# Mutating a nanobody against a bacterial four helix bundle protein

The target is a bacterial four helix bundle protein.

Target sequence: MSDIAIKFHKGLTQKKWAEFSLYEQLGNIGSEVGRALKWKGKDKKIFESAVLRALELFDLTMEDSRWLGRLREIGRAREVFLDAISEKREYQGSLEGLEKYFYQFAVFAQRQHCV

Starting nanobody, numbered sequentially along its chain: EVQLLESGGGLVQPGGSLRLSCAASGFTFRKYIMSWVRQAPGKGPEWVSGILVVLGITYYADSVQGRFTISRDNSKNTLYLQMNSLRAEDTAVYYCARHRSLSPSRIGNLGYIDSRGQGTLVTVSS

Predicted structure:
């Protein structure tokens, strides 16, 4: 029996998500994280949608067994993201690190497609 | 250690109301998706309602939609369930539950619950 259907990314399943490399998975997460940070305090619906979409992709990525050796890294990125969108920011100063972390994967994905 | 302590259960007539509370300790409450799960006598557990972390978005099983309201107070580390228009079929032990997943698509999946309390009994009887 298949698991709960993915609500925020139409047609996406764990099996399909697992076909992406870690760079592609993190690049997609970074896109949603960036959108959430951009719209926080500006458009509530866009902000909430981006947060929900990012969390969905985090869960799918952390359930991919290929990354068992990197779960601390990915989990930390998720924790910093949650802190950045909360009213109590315990990781002040780490927001720039979060943006740099995801940017590197977007750059690699771009290079793979341009050549 | 994670501790979840439910209270507020009791005997109530059909159509009545009850408010359940869950006191949480031993973890950073505001960072977890929380749910209410119930188990009627002789039946398996049933997810009732869930509430997301920062956004506070709420979800409900079809059987309770419109009658129950989940809420949380992160400053008091407390989860609530306001139950209105109670029916005999709502009779169950109600459990406060913490999730290991942050995804709303997982919120109704009992397999993603990593901790729960001992429960509080709600009896709806004429």
């Amino acid at each position: 029996m298949s698991d709960i259907a993915i609500k925020f990314h139409k047609g996406l399943t764990q099996k399909k998500w697992a076909e992406f490399s870690l760079y592609e998975q993190l690049g997609n997460i970074g896109s949603e994280v960036g959108r959430a940070l951009k719209w926080k305090g500006k458009d509530k619906k866009i902000f909430e949608s981006a947060v929900l979409r990012a969390l969905e992709l985090f869960d799918l990525t952390m359930e991919d067994s290929r990354w068992l050796g990197r779960l601390r890294e990915i989990g930390r990125a998720r924790e910093v993201f949650l802190d950045a969108i909360s009213e109590k920011r315990e990781y002040q100063g780490s927001l720039e690190g979060l943006e740099k972390y995801f940017y590197q994967f977007a750059v690699f994905a771009q290079r793979q497609h341009c050549v | 250690e994670v501790q979840l302590l439910e209270s507020g259960g009791g005997l109530v007539q059909p159509g009545g109301s009850l408010r359940l509370s869950c006191a949480a300790s031993g973890f950073t409450f505001r960072k977890y998706i929380m749910s209410w799960v119930r188990q009627a006598p002789g039946k398996g557990p049933e997810w009732v309602s869930g509430i997301l972390v920062v956004l506070g978005i709420t979800y409900y099983a079809d059987s309770v939609q419109g009658r129950f309201t989940i809420s949380r107070d992160n400053s008091k580390n407390t989860l609530y369930l306001q139950m209105n228009s109670l029916r005999a079929e709502d009779t169950a032990v109600y459990y406060c539950a913490r999730h290991r997943s942050l995804s709303p698509s997982r919120i109704g999946n009992l397999g993603y619950i990593d901790s729960r309390g001992q429960g509080t009994l709600v009896t709806v009887s004429s």

All structures and binding outcomes here come from computation, not measurement.

## p.Ile33Leu

Is p.Ile33Leu, in CDR1, likely to strengthen binding?

Result: Yes, binding is predicted to improve, and this variant becomes the incumbent, the design on which further mutations are made. The starting nanobody cannot be placed reliably on the target, whereas this one can. Leu33 makes no consistent contact with the target, so direct contacts do not explain the gain.

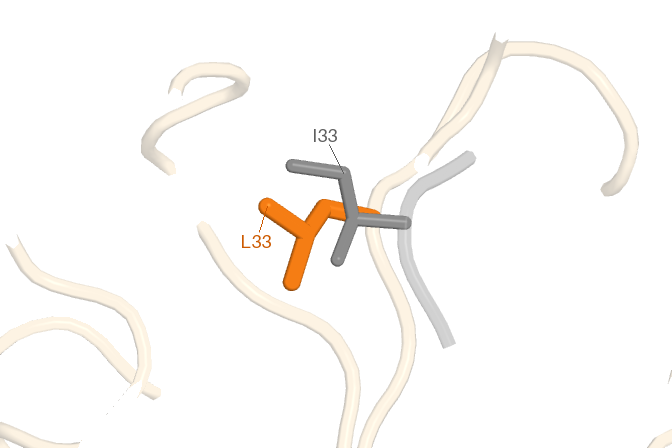
The p.Ile33Leu site, with the old side chain gray and the new one orange; target residues, blue in other close-ups, are too distant to appear. The close-ups each come from a single predicted structure, whose polar contacts are dashed; the text goes by what most predictions agree on, which may be fewer bonds.

## p.Leu55Gln and p.Arg106His

Do p.Leu55Gln in CDR2 and p.Arg106His in CDR3 leave binding intact?

Result: No, they severely impair predicted binding, and the incumbent stays. In the incumbent, Leu55 rests against target Glu48, Val51 and Leu52, while Arg106 forms a salt bridge with target Glu63. The variant has no dependable binding mode. A polar amide may suit that largely nonpolar patch poorly, but the two mutations cannot be separated here.

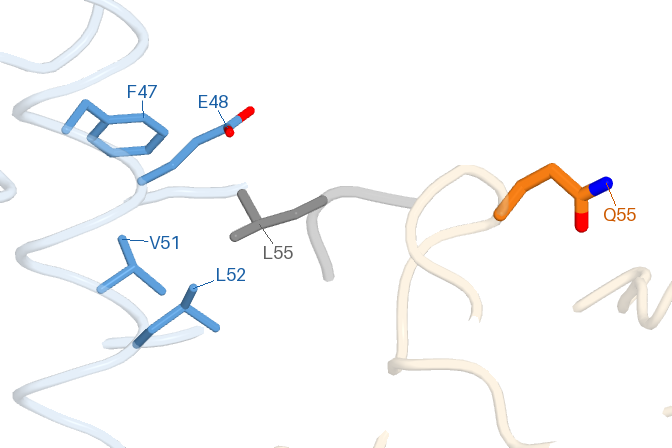
The p.Leu55Gln variant laid onto the earlier pose, beside target Phe47, Glu48, Val51 and Leu52.

## p.Leu55His and p.Arg106Ser

Does the variant with p.Leu55His and p.Arg106Ser lose affinity for the target?

Result: Yes, much of the predicted affinity is lost, and both mutations are dropped. Polar residues again replace the leucine beside target Val51 and the arginine paired with target Glu63, and no reliable complex emerges. Losing the hydrophobic CDR2 contact is a plausible cause, though not an isolated one.

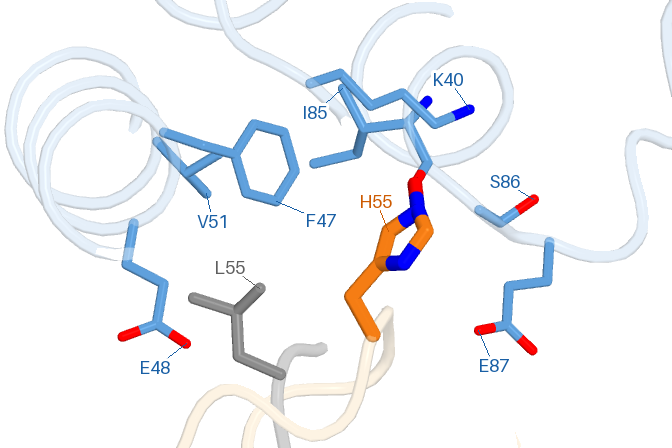
The p.Leu55His site, with target residues including Phe47, Glu48, Val51 and Ile85.

## p.Leu52Ile and p.Tyr112Leu

Is p.Leu52Ile in CDR2 with p.Tyr112Leu in CDR3 affinity-enhancing, affinity-reducing or affinity-neutral?

Result: Strongly affinity-enhancing in the prediction, so both join the incumbent. Binder residue 52 only grazes target Leu52, before and after. Tyr112 lies against target Glu63, whereas Leu112 has no lasting target contact.

Elsewhere, binder Lys31 now meets target Leu82, binder Val54 meets target Ser86 and binder Ile57 meets target Glu48. Binder Leu55 leaves target Glu48 and Leu52, and binder Ser105 leaves target Phe8. The benefit may come from this resettling of the loops, and neither mutation can be credited alone.

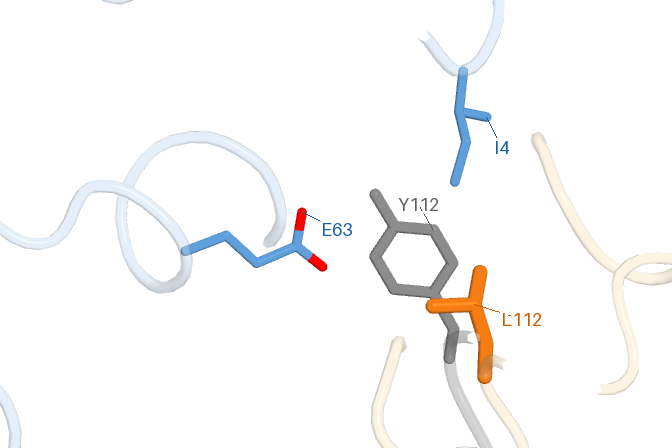
The p.Tyr112Leu site, with target Ile4 and Glu63.

## p.Arg106Tyr

True or false: with p.Arg106Tyr, the nanobody no longer binds as well as the incumbent?

Result: True, it is predicted to bind less well, so Arg106 stays. Both side chains lean on target Ile4, but tyrosine cannot form the salt bridge to target Glu63. The contacts do not settle whether the cost comes from the missing charge or from accommodating a bulky ring.

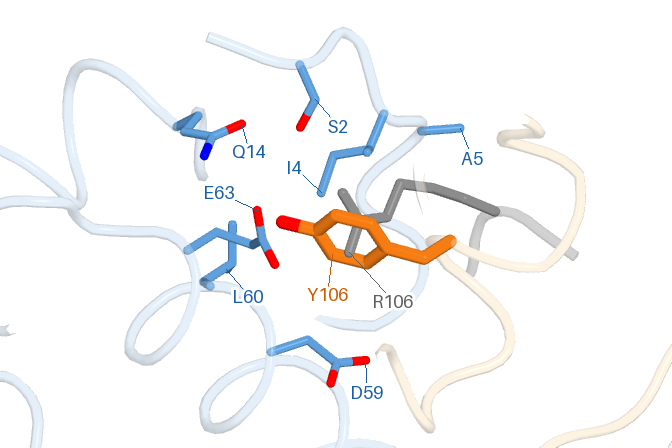
The p.Arg106Tyr site, with target residues including Ile4, Ala5, Asp59 and Glu63.

## p.Tyr59Met

What is the call on p.Tyr59Met in CDR2: keep, cut or indifferent?

Result: Cut; modelled binding worsens. Tyr59 brushes target Leu52, while Met59 brushes target Ile6, and the nanobody shifts. Binder Leu55 gains contact with target Ile85, and binder Ile57 with target Val51 and Leu52. However, binder Arg30 loses its salt bridge to target Asp83, and binder Lys31 loses both its bridge to target Glu79 and its contact with Leu82. The CDR1 losses seem to outweigh the CDR2 gains.

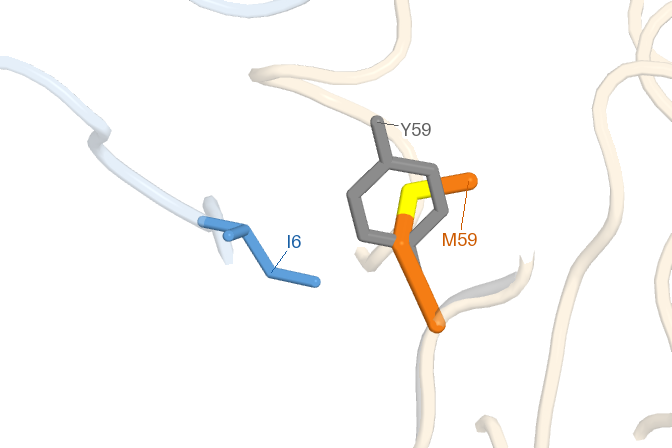
The p.Tyr59Met site near target Ile6, with the old binder laid onto the new pose.

## p.Val54Trp

Is p.Val54Trp, in CDR2, likely to strengthen binding?

Result: No, it is expected to weaken binding greatly, and the incumbent stands. Val54 sits against target Ile85 and Ser86, where a helix gives way to a loop. With tryptophan, the nanobody has no convincing placement. The large indole probably cannot fit a space suited to compact valine.

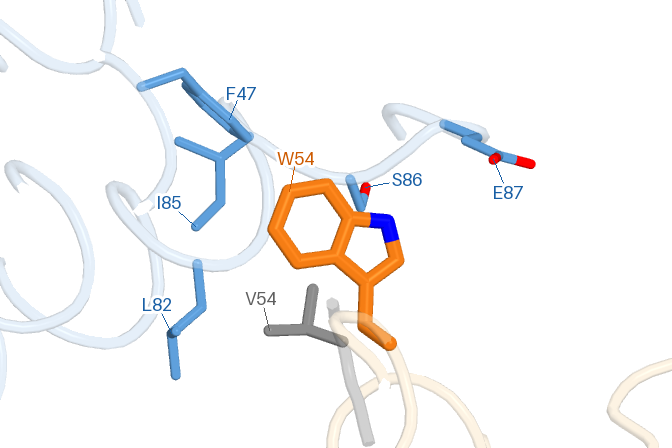
The p.Val54Trp site, with target Phe47, Leu82, Ile85, Ser86 and Glu87.

## p.Lys31Phe

Does p.Lys31Phe, in CDR1, leave binding intact?

Result: Yes, and it greatly improves predicted binding, giving a new incumbent. Lys31 forms a salt bridge with target Glu79 and touches Leu82. Phe31 gives up the bridge but spreads across target Glu79, Leu82, Asp83 and Tyr91, while binder Arg30 gains packing against target Glu90. Despite its acidic residues, this patch appears to reward a broad nonpolar face, since even charged side chains offer carbon atoms to lie against.

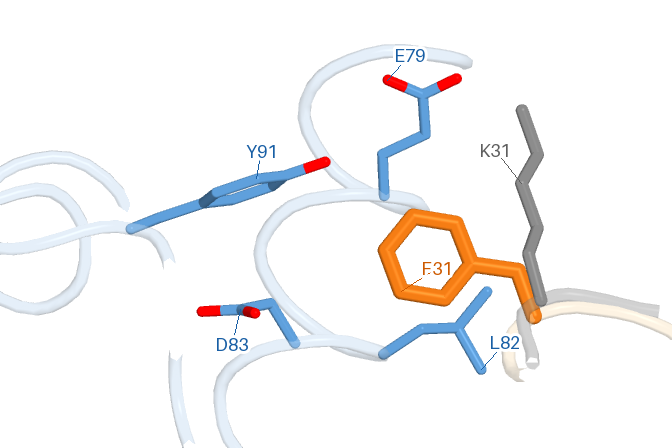
The p.Lys31Phe site, with target Glu79, Leu82, Asp83 and Tyr91.

## p.Leu102Phe

Does the p.Leu102Phe variant, altered in CDR3, lose affinity for the target?

Result: No, computed affinity is roughly preserved, though without a gain the incumbent stays. Both residues hydrogen-bond through their backbone to target Asp59 and lie along target Arg78. Phenylalanine also reaches target Leu82, with no evident benefit. The unchanged backbone bond may matter more than the side chain's size.

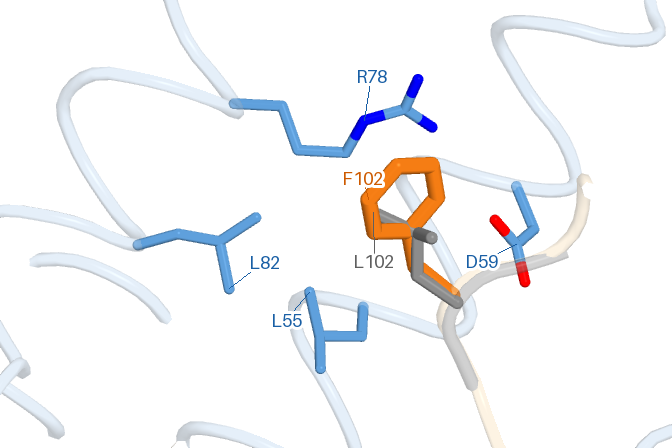
The p.Leu102Phe site, with target Leu55, Asp59, Arg78 and Leu82.

## p.Leu102Lys

Which category fits p.Leu102Lys: affinity-enhancing, affinity-reducing or affinity-neutral?

Result: About affinity-neutral as modelled, and Leu102 is retained. Lysine keeps the backbone bond to target Asp59 and the packing against target Arg78. It also puts a positive charge near that arginine at little apparent cost, perhaps because its flexible tip can stay solvated.

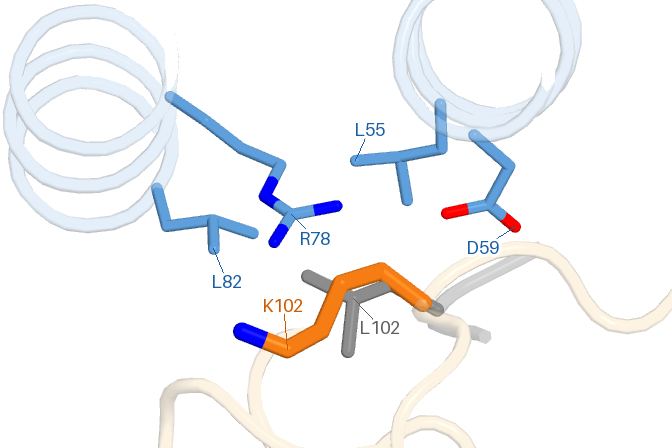
The p.Leu102Lys site, with target Leu55, Asp59, Arg78 and Leu82.

## p.Phe31Val

True or false: with p.Phe31Val, the nanobody no longer binds as well as the incumbent?

Result: True, predicted binding is much poorer, and Phe31 stays. Valine keeps contact with target Leu82 but loses Glu79, Asp83 and Tyr91. A new hydrogen bond from binder Arg30 to the backbone of target Lys88 does not compensate. Hydrophobicity alone seems insufficient without the ring's reach.

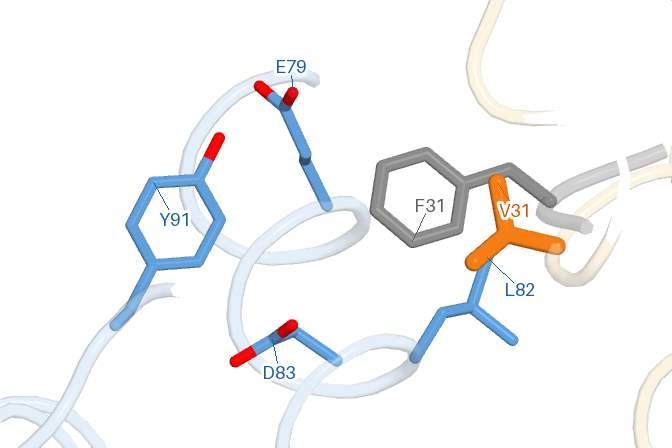
The p.Phe31Val site, with target Glu79, Leu82, Asp83 and Tyr91.

## p.Ile57Arg and p.Ser101Asn

Keep, cut or indifferent: which suits p.Ile57Arg in CDR2 with p.Ser101Asn in CDR3?

Result: Cut; computed binding worsens sharply. In the incumbent, Ile57 presses against target Glu48 and Ser101 just skims target Asp59. The variant finds no trustworthy position on the target. A long, charged arginine may disrupt the CDR2 packing, but the asparagine could also contribute.

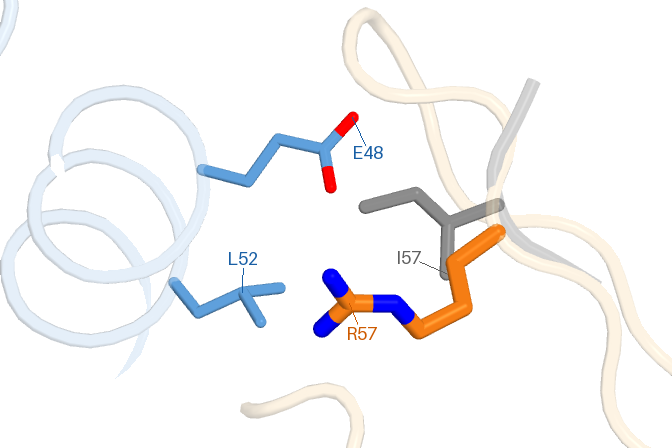
The p.Ile57Arg variant laid onto the earlier pose, beside target Glu48 and Leu52.

## p.Phe31Gly

Is p.Phe31Gly likely to strengthen binding?

Result: No, a large weakening is predicted, and the incumbent holds. The ring's contacts with target Glu79, Leu82, Asp83 and Tyr91 dwindle to a faint touch on Leu82. Glycine has no side chain to cover this patch, and it may also loosen CDR1.

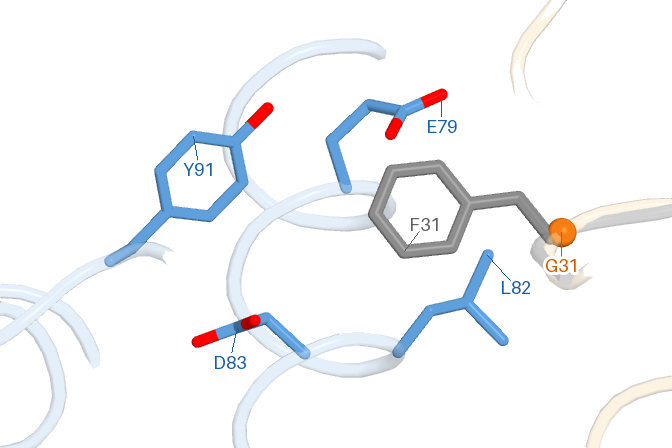
The p.Phe31Gly site, with target Glu79, Leu82, Asp83 and Tyr91.

## p.Phe31Leu and p.Ile57Leu

Do p.Phe31Leu and p.Ile57Leu leave binding intact?

Result: No, they impair modelled binding, and neither is kept. Leu31 still meets target Glu79 and Leu82 but misses Asp83 and Tyr91. Leu57 retains isoleucine's contact with target Glu48 and adds target Leu52. Reduced coverage in CDR1 may outweigh that addition, although this pair alone cannot assign the loss.

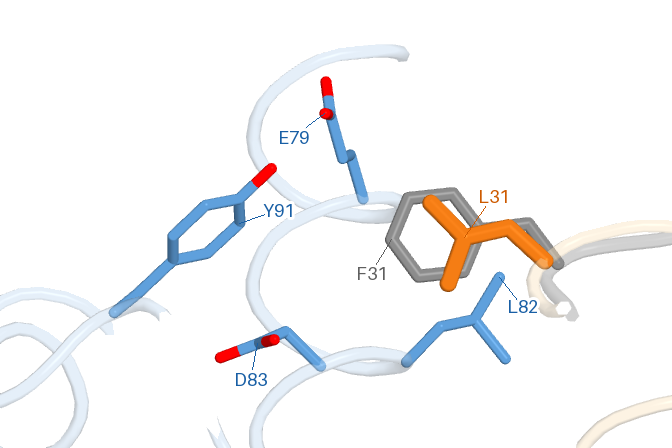
The p.Phe31Leu site in the double mutant, with target Glu79, Leu82, Asp83 and Tyr91.

## p.Arg106His

Does the p.Arg106His variant lose affinity for the target?

Result: No, predicted affinity is about the same, and the incumbent keeps Arg106. Arginine lies against target Ile4 and Ala5 and pairs with Glu63, whereas histidine only glances off Ile4. Binder Ser103 gains a hydrogen bond to target Asp59, which may offset those losses.

The salt bridge therefore looks dispensable here. This casts suspicion on p.Leu55Gln in the earlier pair containing p.Arg106His, although the incumbent has changed since then.

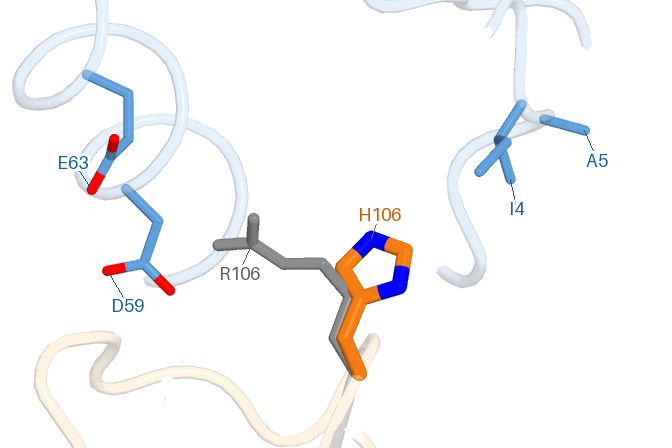
The p.Arg106His site, with target Ile4, Ala5, Asp59 and Glu63.

## p.Ile57Asp

Is p.Ile57Asp affinity-enhancing, affinity-reducing or affinity-neutral?

Result: Strongly affinity-reducing by prediction, so Ile57 remains. Aspartate trades the packing against target Glu48 for a salt bridge with target Lys7, and binder Leu55 regains contact with target Leu52. A carboxylate is costly to strip of water and may be unwelcome near Glu48, which could explain why the new bridge does not pay.

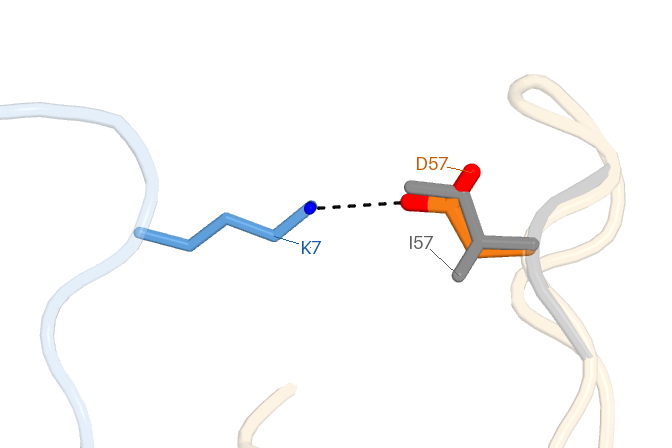
The p.Ile57Asp site near target Lys7, with the old binder laid onto the new pose.

## p.Phe31Lys and p.Ser105Tyr

True or false: with p.Phe31Lys in CDR1 and p.Ser105Tyr in CDR3, the nanobody no longer binds as well as the incumbent?

Result: True, it is expected to bind far less well, and both mutations are discarded. Lys31 touches target Glu79 and Leu82 and forms salt bridges with Glu79 and Asp83, but misses Tyr91. Tyr105 stays against target Lys7, replaces serine's hydrogen bond to target Glu56 with packing, and adds a backbone-to-backbone hydrogen bond with target Ile6.

Binder Trp47, Leu55 and Tyr59 gain contacts with target Ile4, Leu52 and Ile6, respectively. Meanwhile, binder Arg30 loses its packing and salt bridge with target Glu90, and binder Val54 leaves target Ser86. Undoing p.Lys31Phe is a likely contributor, while the effect of Tyr105 alone is unknown.

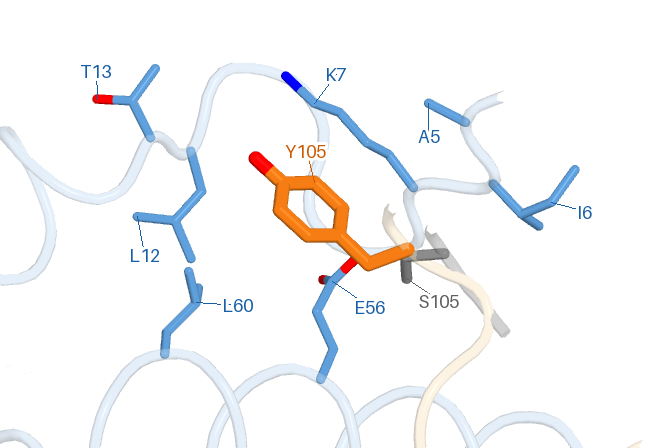
The p.Ser105Tyr site, with target residues including Ile6, Lys7 and Glu56.

## p.Phe31Leu

What is the call on p.Phe31Leu alone: keep, cut or indifferent?

Result: Cut; predicted binding worsens. Leucine holds on to target Glu79 and Leu82 but not Asp83 or Tyr91. The decline is milder than with valine or glycine, consistent with leucine covering more of the patch. This mutation could by itself account for the loss seen when it is paired with p.Ile57Leu.

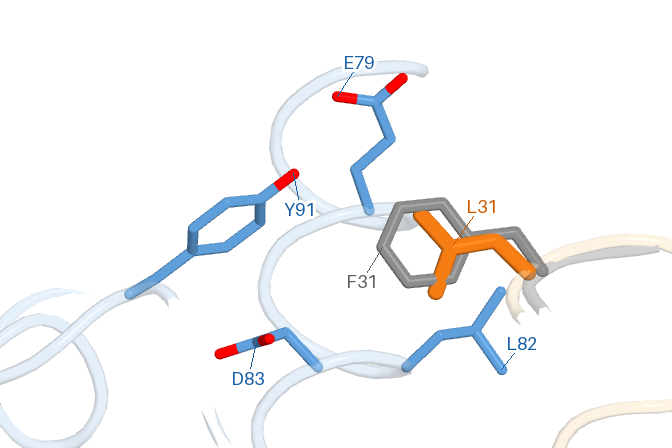
The p.Phe31Leu site, with target Glu79, Leu82, Asp83 and Tyr91.

## The final design

The best design overall carries p.Lys31Phe, p.Ile33Leu, p.Leu52Ile and p.Tyr112Leu. It is predicted to bind far better than the starting nanobody, through a confidently modelled interface.

Final sequence: EVQLLESGGGLVQPGGSLRLSCAASGFTFRFYLMSWVRQAPGKGPEWVSGIIVVLGITYYADSVQGRFTISRDNSKNTLYLQMNSLRAEDTAVYYCARHRSLSPSRIGNLGLIDSRGQGTLVTVSS

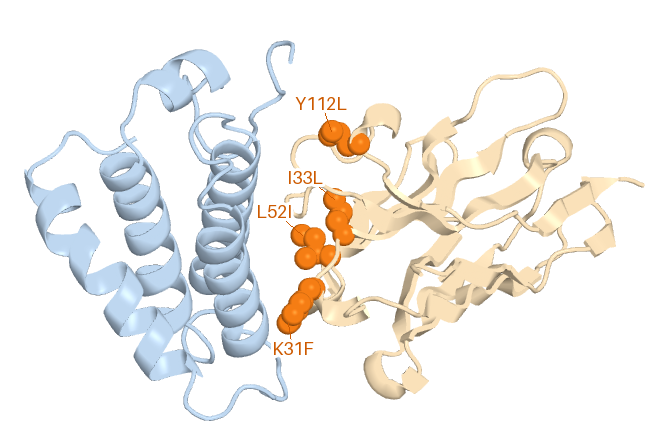
The whole final complex, with the target pale blue, the binder pale orange and the side chains that differ from the start as orange spheres.

## What this target wants from a binder

In CDR1, the predictions favor a broad aromatic side chain at position 31, covering target Glu79, Leu82, Asp83 and Tyr91. Beside it, Arg30 forms salt bridges with target Asp83 and Glu90, though no substitute is tested.

In CDR2, they favor modestly sized hydrophobic residues: Val54 against target Ile85 and Ser86, Leu55 against target Phe47 and Val51, and Ile57 against target Glu48.

In CDR3, the backbones of Leu102 and Ser103 hydrogen-bond to target Asp59, Pro104 rests on target Phe8 and Leu52, and Ser105 hydrogen-bonds to target Glu56. Position 102 tolerates phenylalanine or lysine, and histidine can stand in for Arg106. The predictions also favor binder Leu33, Tyr59 and the Ile52 and Leu112 pair, which make little direct contact and may help position the loops.

The changes to avoid, by these predictions, are a smaller residue or lysine at binder position 31, tryptophan at 54, aspartate at 57, methionine at 59 and tyrosine at 106. Polar residues at 55 and arginine at 57 are also suspect, though tested only in pairs.